# Nanobody variants against phosphoribosyl-ATP pyrophosphatase

Our target is a bacterial phosphoribosyl-ATP pyrophosphatase.

Target sequence: MTDAVLSRLAATIRERRAAAADTSYTRQLLDAGPKRCAKKLGEEAAETIIAALSEDDDALTGEAADLVYHLIVLLESRDIAFDDVVAKLEKRMGVSGLAEKEARKSSSGC

Starting nanobody, numbered sequentially rather than by an antibody scheme: EVQLVESGGGLVQPGGSLRLSCAASGFTISSYEMSWVRQAPGKGLEWIGEIDTDGDTYYNPSLKSLVTISRDNSKNTLYLQMNSLRAEDTATYYCTAIDGRSRIYFTPKAYWGQGTTVTVSS

Predicted complex (target, then binder):
């Protein structure tokens, strides 16, 4: 369910890049290029930190959502699919856990 | 209460220059991300560029050498300088404003002017 929403978000961002006549905020960021996208991501990271330290849970959640959105926009501006990031995370979570489990089985045979 | 009023449009010859103005009321333009967008007859909207709250400018790469965006905070006015105009630059030009903290990712910008028409014709 969380994956489905993030996947839809990433797909929508990509679709807006290709749209012939689109002036949405997302399209304008992508048209402006990676430097503009990177500046927005940095701003949202600072807003998230400030919210975490001095604002309520709703504010922090909102800033975190914007941070995730702007991360995906920056990645798209560099032609990197968000699924590639997810794949890296999956490997680091699942492959390490599985390898550790198999290694434990082998050593217990003694 | 929020109003954006474009002016400075009109008829101009190819190769000419024109400066458009966008007078803002009901908010301080330096607190908003301000943009210019145009629409040629029978075509979709085309983003020209923007100036952010820090004063940094960003442009559509296809138009970058032809346009300059600026603002005068004391007059609460946004400007678009256009040079070397061609017939294809004939359009209605709009200024737009968005709160830098807007969370409207996929809809049009929140505030729009009525537009000013530029006709480039010999």

Every structure and outcome here is a computed prediction, and none has been checked in the laboratory.

## CDR3 and the target's N-terminal region

We begin in the binder's CDR3 with Phe106 to Ile, which ranks lower than the starting design. The phenylalanine lies against the target's helical residues Leu9, Thr12, Ile13, Arg16 and Thr26, and its backbone hydrogen bonds to Arg16. With isoleucine, the binder cannot be placed reliably. Both side chains are hydrophobic, so shape may be what matters here. The starting design remains the current lead.

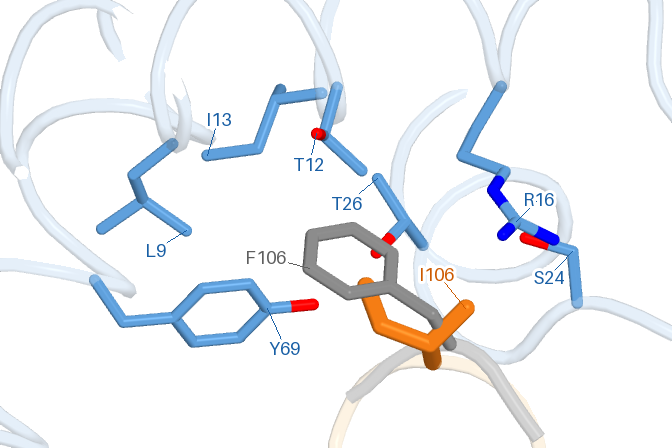
Binder Phe106 to Ile, with the old side chain in gray, the new one in orange, and target residues including Leu9, Ile13 and Arg16 in blue. Only one of the repeated predictions is pictured each time, with dashes for its possible hydrogen bonds; some don't hold up in repeat predictions, and the text doesn't count them.

Three residues along, we take Lys109 to Pro, and the modelled interface improves greatly. The lysine rests against the target's Gln28 and hydrogen bonds to it, whereas proline leans on the target's Thr23. Why would giving up a hydrogen bond help? Proline restricts the backbone, and it may hold the loop in a shape that suits this surface. This variant becomes the current lead.

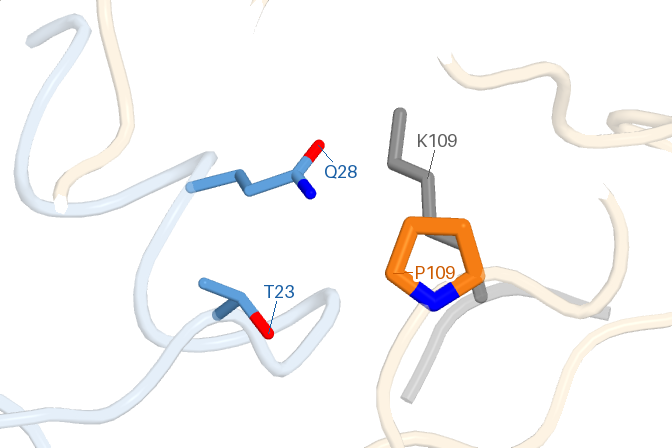
Binder Lys109 to Pro, with target Thr23 and Gln28.

Next door, Pro108 to Tyr comes out far behind in the prediction. The proline only grazes the target's Thr23 and Ser24. Tyrosine presses against both and hydrogen bonds to the target's Asp22, while the binder's Tyr105 gains packing against the target's Asp66. These added contacts do not explain the result, though a bulky ring may be hard to accommodate beside this target loop.

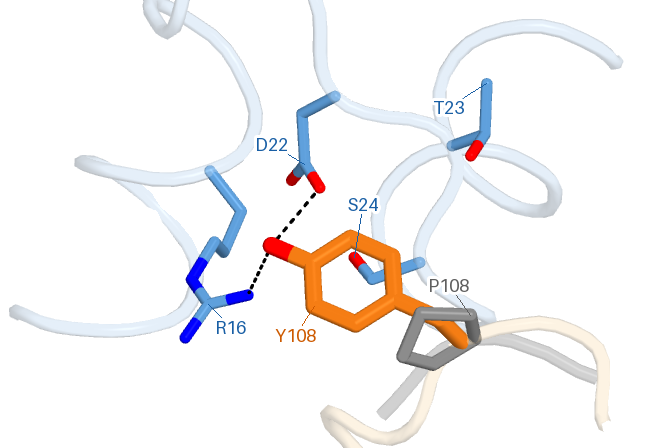
Binder Pro108 to Tyr, with target Arg16, Asp22, Thr23 and Ser24.

What about Phe106 to Asp? It is predicted to weaken binding sharply. Aspartate forms a salt bridge with the target's Arg16, but the ring's packing is gone. The whole binder shifts, and its Tyr105 loses a backbone-to-backbone hydrogen bond with the target's Thr26. A charge pair seems to be poor compensation for leaving this largely nonpolar patch uncovered.

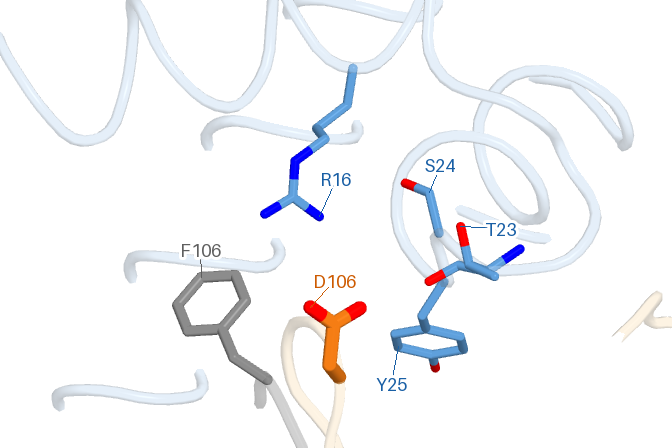
Binder Phe106 to Asp, with the old binder laid onto the new pose near target Arg16, Thr23, Ser24 and Tyr25.

## The CDR2 and CDR3 contact surfaces

Now we change two binder residues together, Tyr58 to Val and Tyr105 to Val, and the variant ranks far lower. In the current lead, Tyr58 of CDR2 lies along the target's Lys35 and Arg36. Tyr105 of CDR3 meets the target's Tyr69, hydrogen bonds to its Asp66, and holds its Thr26 through the backbone. The double variant has no dependable placement, and we cannot divide the loss between the substitutions.

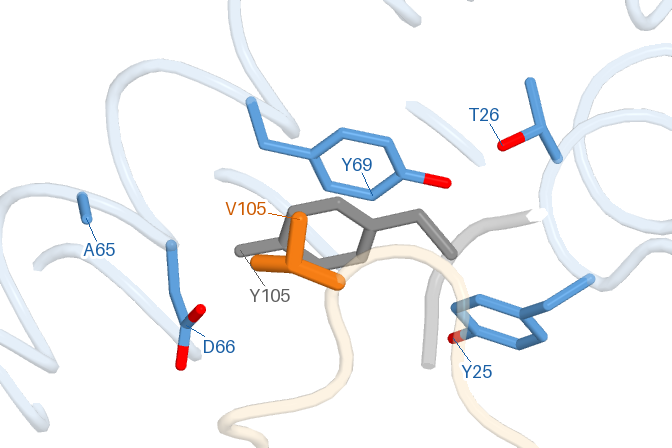
Binder Tyr105 to Val, with target residues including Thr26, Asp66 and Tyr69.

With Tyr58 to Asp alone, the design is expected to be a much weaker binder. An acid might look like a natural partner for the target's Lys35 and Arg36, yet the prediction settles on no convincing complex. Lysine and arginine also have long hydrocarbon stems, and the ring's fit against them may matter more than another charge.

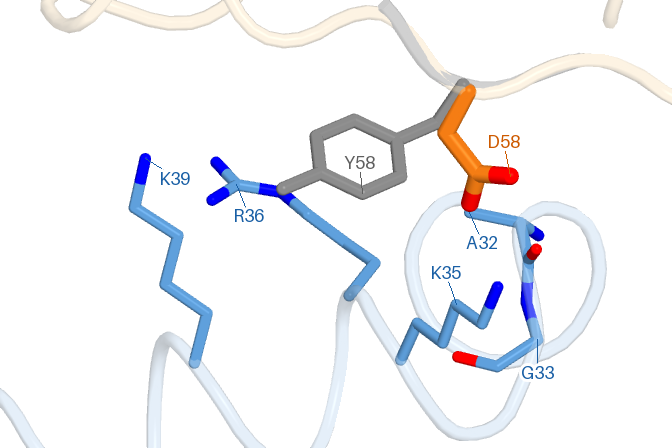
Binder Tyr58 to Asp, laid onto the earlier design's pose beside target residues including Lys35, Arg36 and Lys39.

We then pair Glu50 to Lys with Arg103 to Tyr, and the modelled interface deteriorates badly. The binder's Glu50 makes a salt bridge with the target's Arg36. Its Arg103, in the current lead, sits against the target's Tyr25 and near the like charge of the target's Lys40. The variant's position is too uncertain to read contacts from. A lysine facing arginine is a plausible cause, but neither substitution is tested alone.

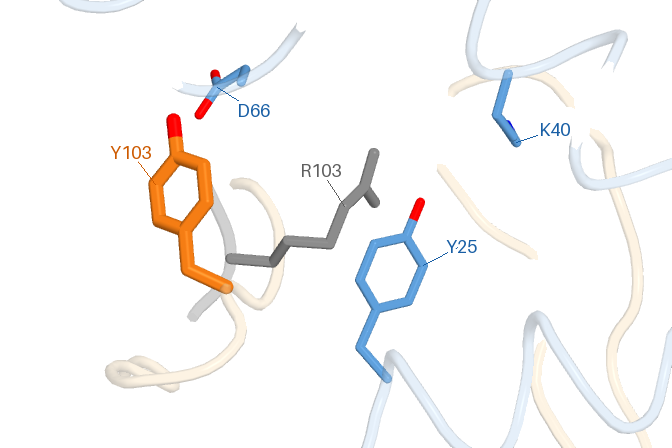
Binder Arg103 to Tyr, with target Tyr25, Lys40 and Asp66.

## The aromatic pair in CDR3

Back in CDR3, Phe106 to Tyr falls far behind the current lead in the prediction. We have added just a hydroxyl group, and the binder no longer has a well-defined place on the target. The phenylalanine's surroundings, including the target's Leu9 and Ile13, may leave neither room nor a good hydrogen-bonding partner for a polar tip.

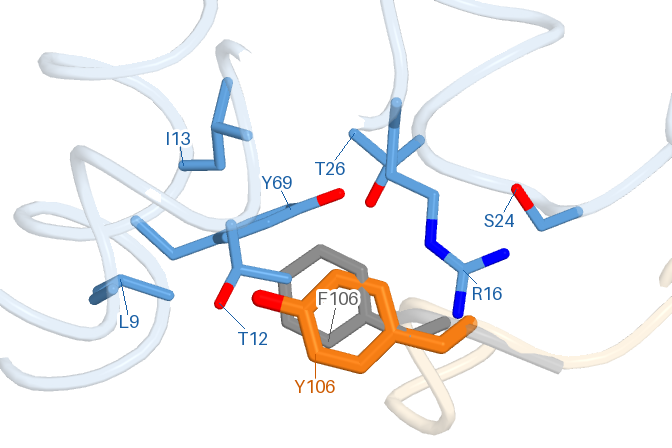
Binder Phe106 to Tyr, with target residues including Leu9, Thr12, Ile13 and Arg16.

Combining Tyr105 to Phe with Phe106 to Leu is predicted to weaken binding greatly. The first substitution removes the hydroxyl available to the target's Asp66, and the second replaces the ring beside the target's Leu9 and Ile13 with a smaller, branched group. No trustworthy arrangement emerges. Either change could be responsible, but simply keeping both positions hydrophobic appears to be insufficient.

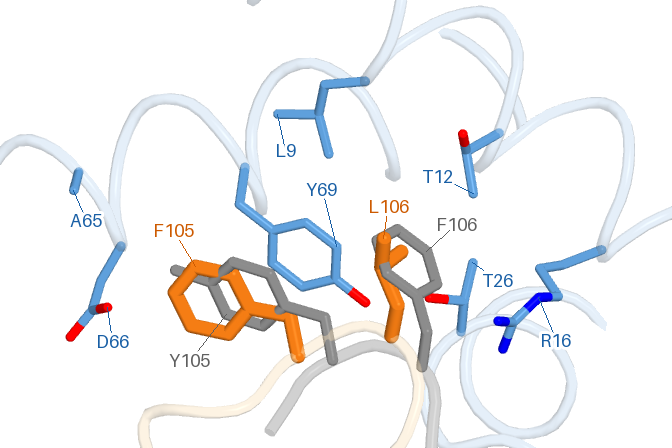
Binder Tyr105 to Phe and Phe106 to Leu, with target residues including Leu9, Arg16, Asp66 and Tyr69.

## The flanks of CDR3 and the target loop at Thr23

Our next substitution is Pro109 to Gln, and it ranks much lower. The packing against the target's Thr23 disappears, and glutamine merely brushes the target's Tyr25. Like the original lysine, glutamine is long and flexible, so this result fits the idea that proline helps by constraining the loop.

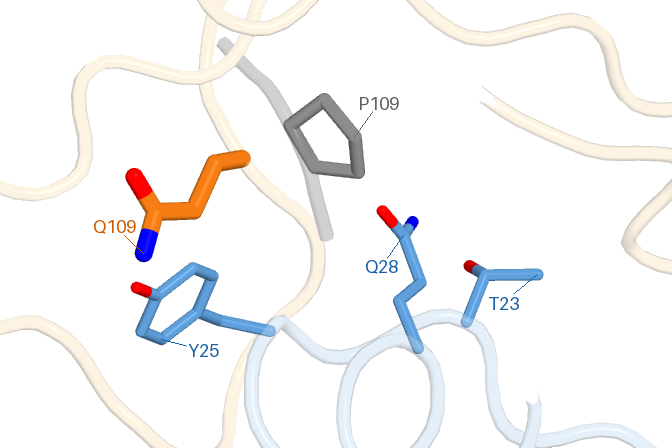
Binder Pro109 to Gln, with target Thr23, Tyr25 and Gln28.

Now take Ile98 to Arg together with Ile104 to Gln. This variant comes out ahead in the prediction. The binder's Ile98 hardly reaches the target's Tyr25 and Gln28, while the longer arginine lies against Tyr25 and hydrogen bonds to the backbone of the target's Thr23. Binder position 104 only skims that same tyrosine, before and after. Elsewhere, the binder's Phe106 loses its backbone hydrogen bond to the target's Arg16. Arginine makes the more visible difference, but we cannot credit it separately. Both substitutions go into the current lead.

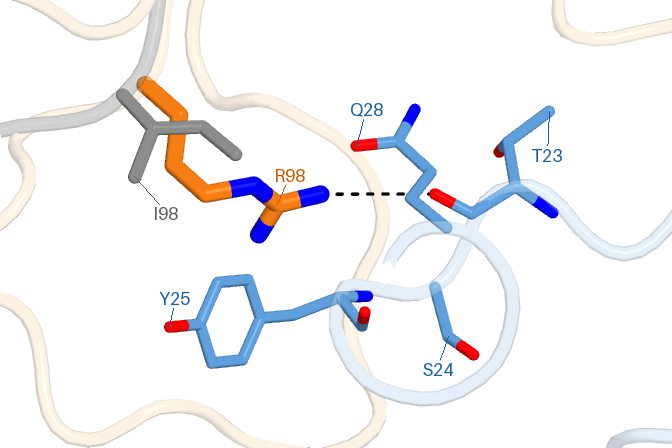
Binder Ile98 to Arg, with target Thr23, Ser24, Tyr25 and Gln28.

From there, Glu33 to Arg with Pro108 to Tyr gives what is expected to be a far weaker binder. The binder's Glu33, in CDR1, has a salt bridge with the target's Arg36, so arginine would put like charges face to face. The variant cannot be positioned with any certainty. Since tyrosine at binder position 108 is already costly by itself, we cannot tell how much the charge reversal adds.

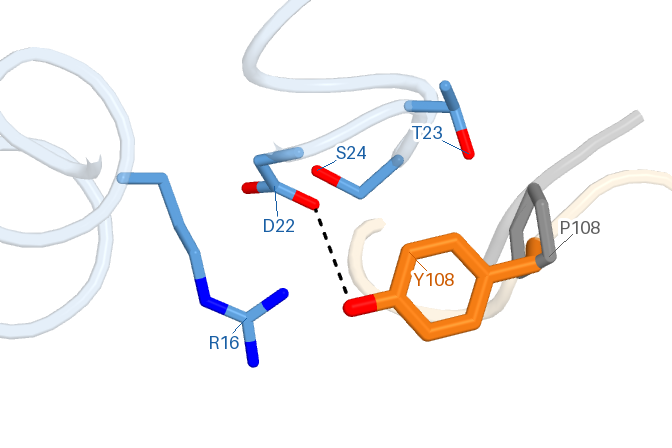
Binder Pro108 to Tyr, shown beside target Arg16, Asp22, Thr23 and Ser24.

With Pro109 to Glu, the modelled interface deteriorates. In the current lead this proline only lightly touches the target's Thr23 and Gln28, and glutamate makes no lasting contact. The effects spread through the binder: Arg98 and Trp112 lose contacts with the target's Thr23, and Thr107 loses its backbone hydrogen bond with the target's Tyr25, although Phe106 regains its bond to the target's Arg16. This suggests that the proline works mainly by positioning its neighbors.

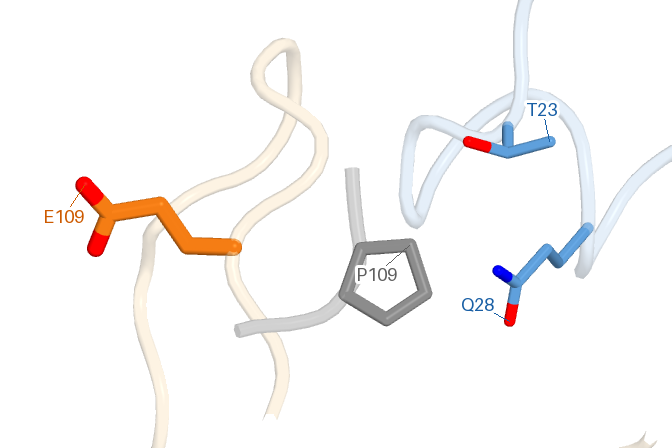
Binder Pro109 to Glu, with target Thr23 and Gln28.

## The middle of CDR3 and its surroundings

Consider Arg103 to Lys along with Pro108 to Leu. The pair ranks far below the current lead. The binder's Arg103 now forms salt bridges with the target's Glu63 and Asp66, and lysine keeps only Asp66. Leucine settles against the target's Thr23, while the binder's Arg98 and Trp112 lose their contacts with that residue. Arginine's broad charged head may span the acids better, and leucine may displace its neighbors, but the effects are not separated here.

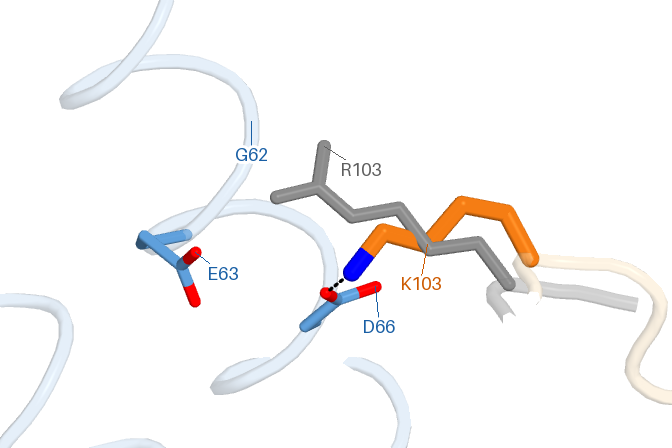
Binder Arg103 to Lys, with target Gly62, Glu63 and Asp66.

Another variant joins Ser35 to Val with Phe106 to Arg, and it comes out a long way behind in the prediction. The binder's Ser35 has only a glancing contact with the target's Gln28, and valine has none that persists. Arginine at 106 gives up the ring's packing and brings a positive charge near the target's Arg16. The binder's Tyr105 also loses its backbone hold on the target's Thr26. The earlier single substitutions make position 106 the likelier cause, though valine may contribute.

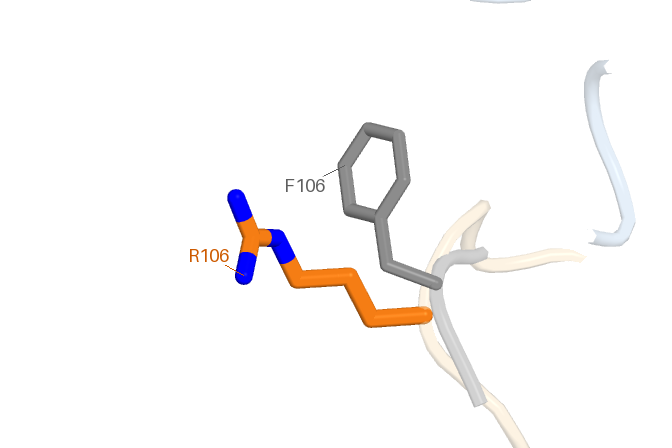
Binder Phe106 to Arg, with the old binder laid onto the new pose and no target residue close enough to be drawn.

What about Gly100 to Pro? This substitution is predicted to strengthen binding. Glycine and proline alike scarcely reach the target's Lys40, so direct contact does not explain the gain. Elsewhere, the binder's Tyr105 gains packing against the target's Tyr25, while its Arg98 loses the hydrogen bond to the target's Thr23. Replacing the most flexible residue with the most constrained may help shape the loop in advance. We carry this variant forward as the current lead.

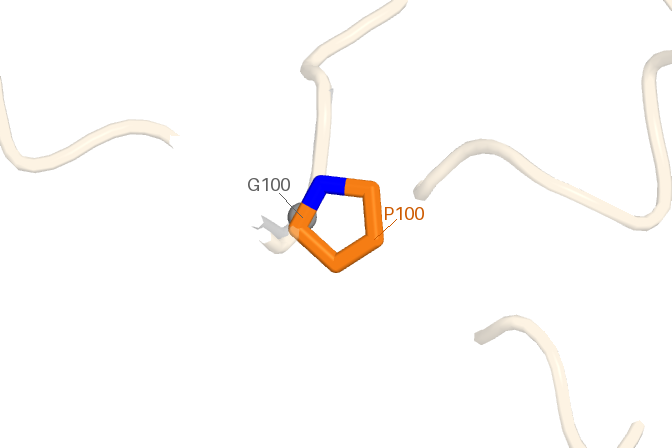
Binder Gly100 to Pro, with no target residue near enough to be drawn.

Changing Tyr105 to Met makes the modelled interface deteriorate sharply. Methionine keeps the backbone hydrogen bonds with the target's Thr26 and still meets its Tyr69. What goes is the hydrogen bond to the target's Asp66 and the packing against its Tyr25 and Asp66. The binder's Arg103 also loses contact with the target's Gly62. Because the backbone contacts survive, we can infer that the tyrosine side chain itself matters.

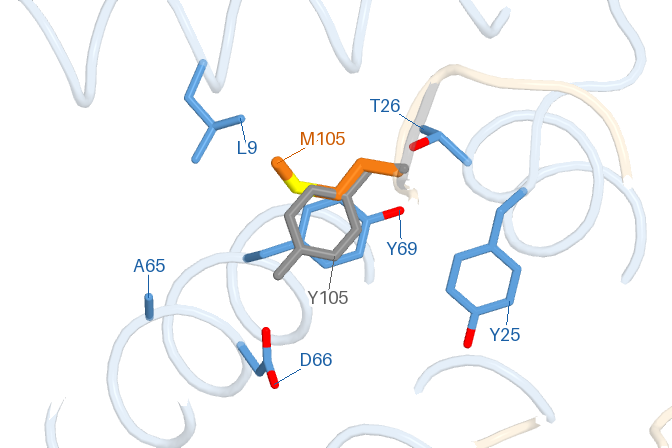
Binder Tyr105 to Met, with target residues including Tyr25, Thr26, Asp66 and Tyr69.

With Pro108 to Asn, the variant ranks about level with the current lead. Where proline makes only faint contact, asparagine hydrogen bonds to the target's Thr23 and to the backbone of its Ser24. Those bonds may just offset the lost rigidity or the cost of displacing water. Set beside the tyrosine result, this suggests that the position tolerates a compact side chain better than a bulky one. The current lead keeps its proline.

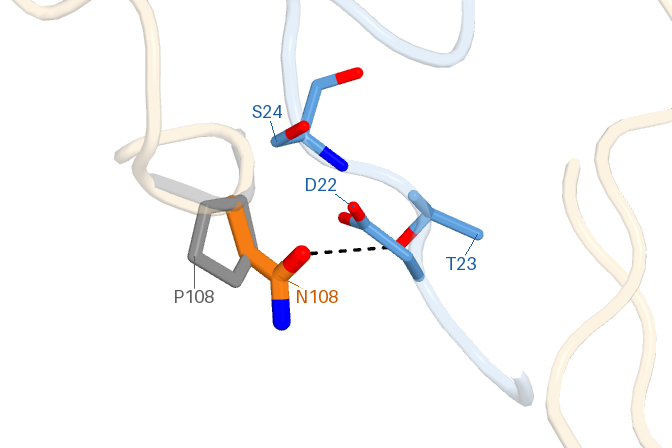
Binder Pro108 to Asn, with target Asp22, Thr23 and Ser24.

## The whole interface

The highest-ranked design carries Ile98 to Arg, Gly100 to Pro, Ile104 to Gln and Lys109 to Pro, all in CDR3. It comes out far ahead of the start, and its interface is predicted with confidence.

Its sequence is: EVQLVESGGGLVQPGGSLRLSCAASGFTISSYEMSWVRQAPGKGLEWIGEIDTDGDTYYNPSLKSLVTISRDNSKNTLYLQMNSLRAEDTATYYCTARDPRSRQYFTPPAYWGQGTTVTVSS

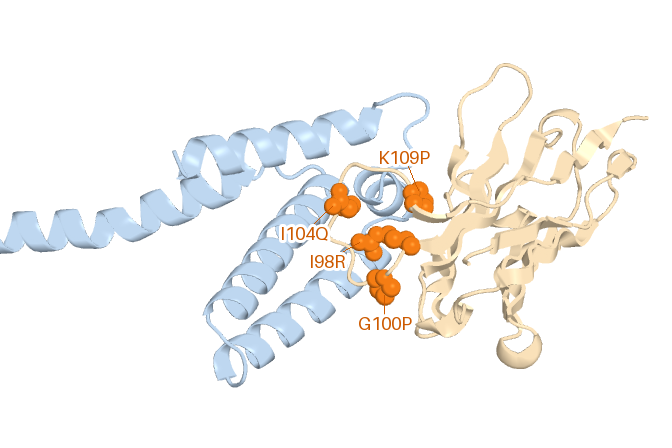
The whole final complex, with the target in pale blue, the binder in pale orange, and the side chains that differ from the start as orange spheres.

So what does this target want from a binder? Above all, the predictions favor a particular aromatic pair in CDR3. Phe106 covers the patch formed by the target's Leu9, Thr12, Ile13, Arg16 and Thr26. Beside it, the binder's Tyr105 offers its backbone to the target's Thr26, and its side chain to the target's Tyr25, Asp66 and Tyr69. Every variant that alters either one ranks lower, even with conservative substitutions.

Around that pair, the favored design has complementary charges. The binder's Glu33, Glu50, Asp52, Asp54 and Asp56 face the target's Arg36, Lys39 and Lys40, while the binder's Arg103 reaches the target's Glu63 and Asp66. Support for these charges comes only from modelled contacts and paired substitutions. At binder position 58, tyrosine is preferred to an acid despite the basic surroundings.

The predictions also favor prolines at binder positions 100 and 109, probably to steady the loop, and Arg98 with Gln104 as a pair. They argue against bulk at binder position 108, against positive charges facing the target's basic helix, and against trading a well-fitted ring for a possible salt bridge.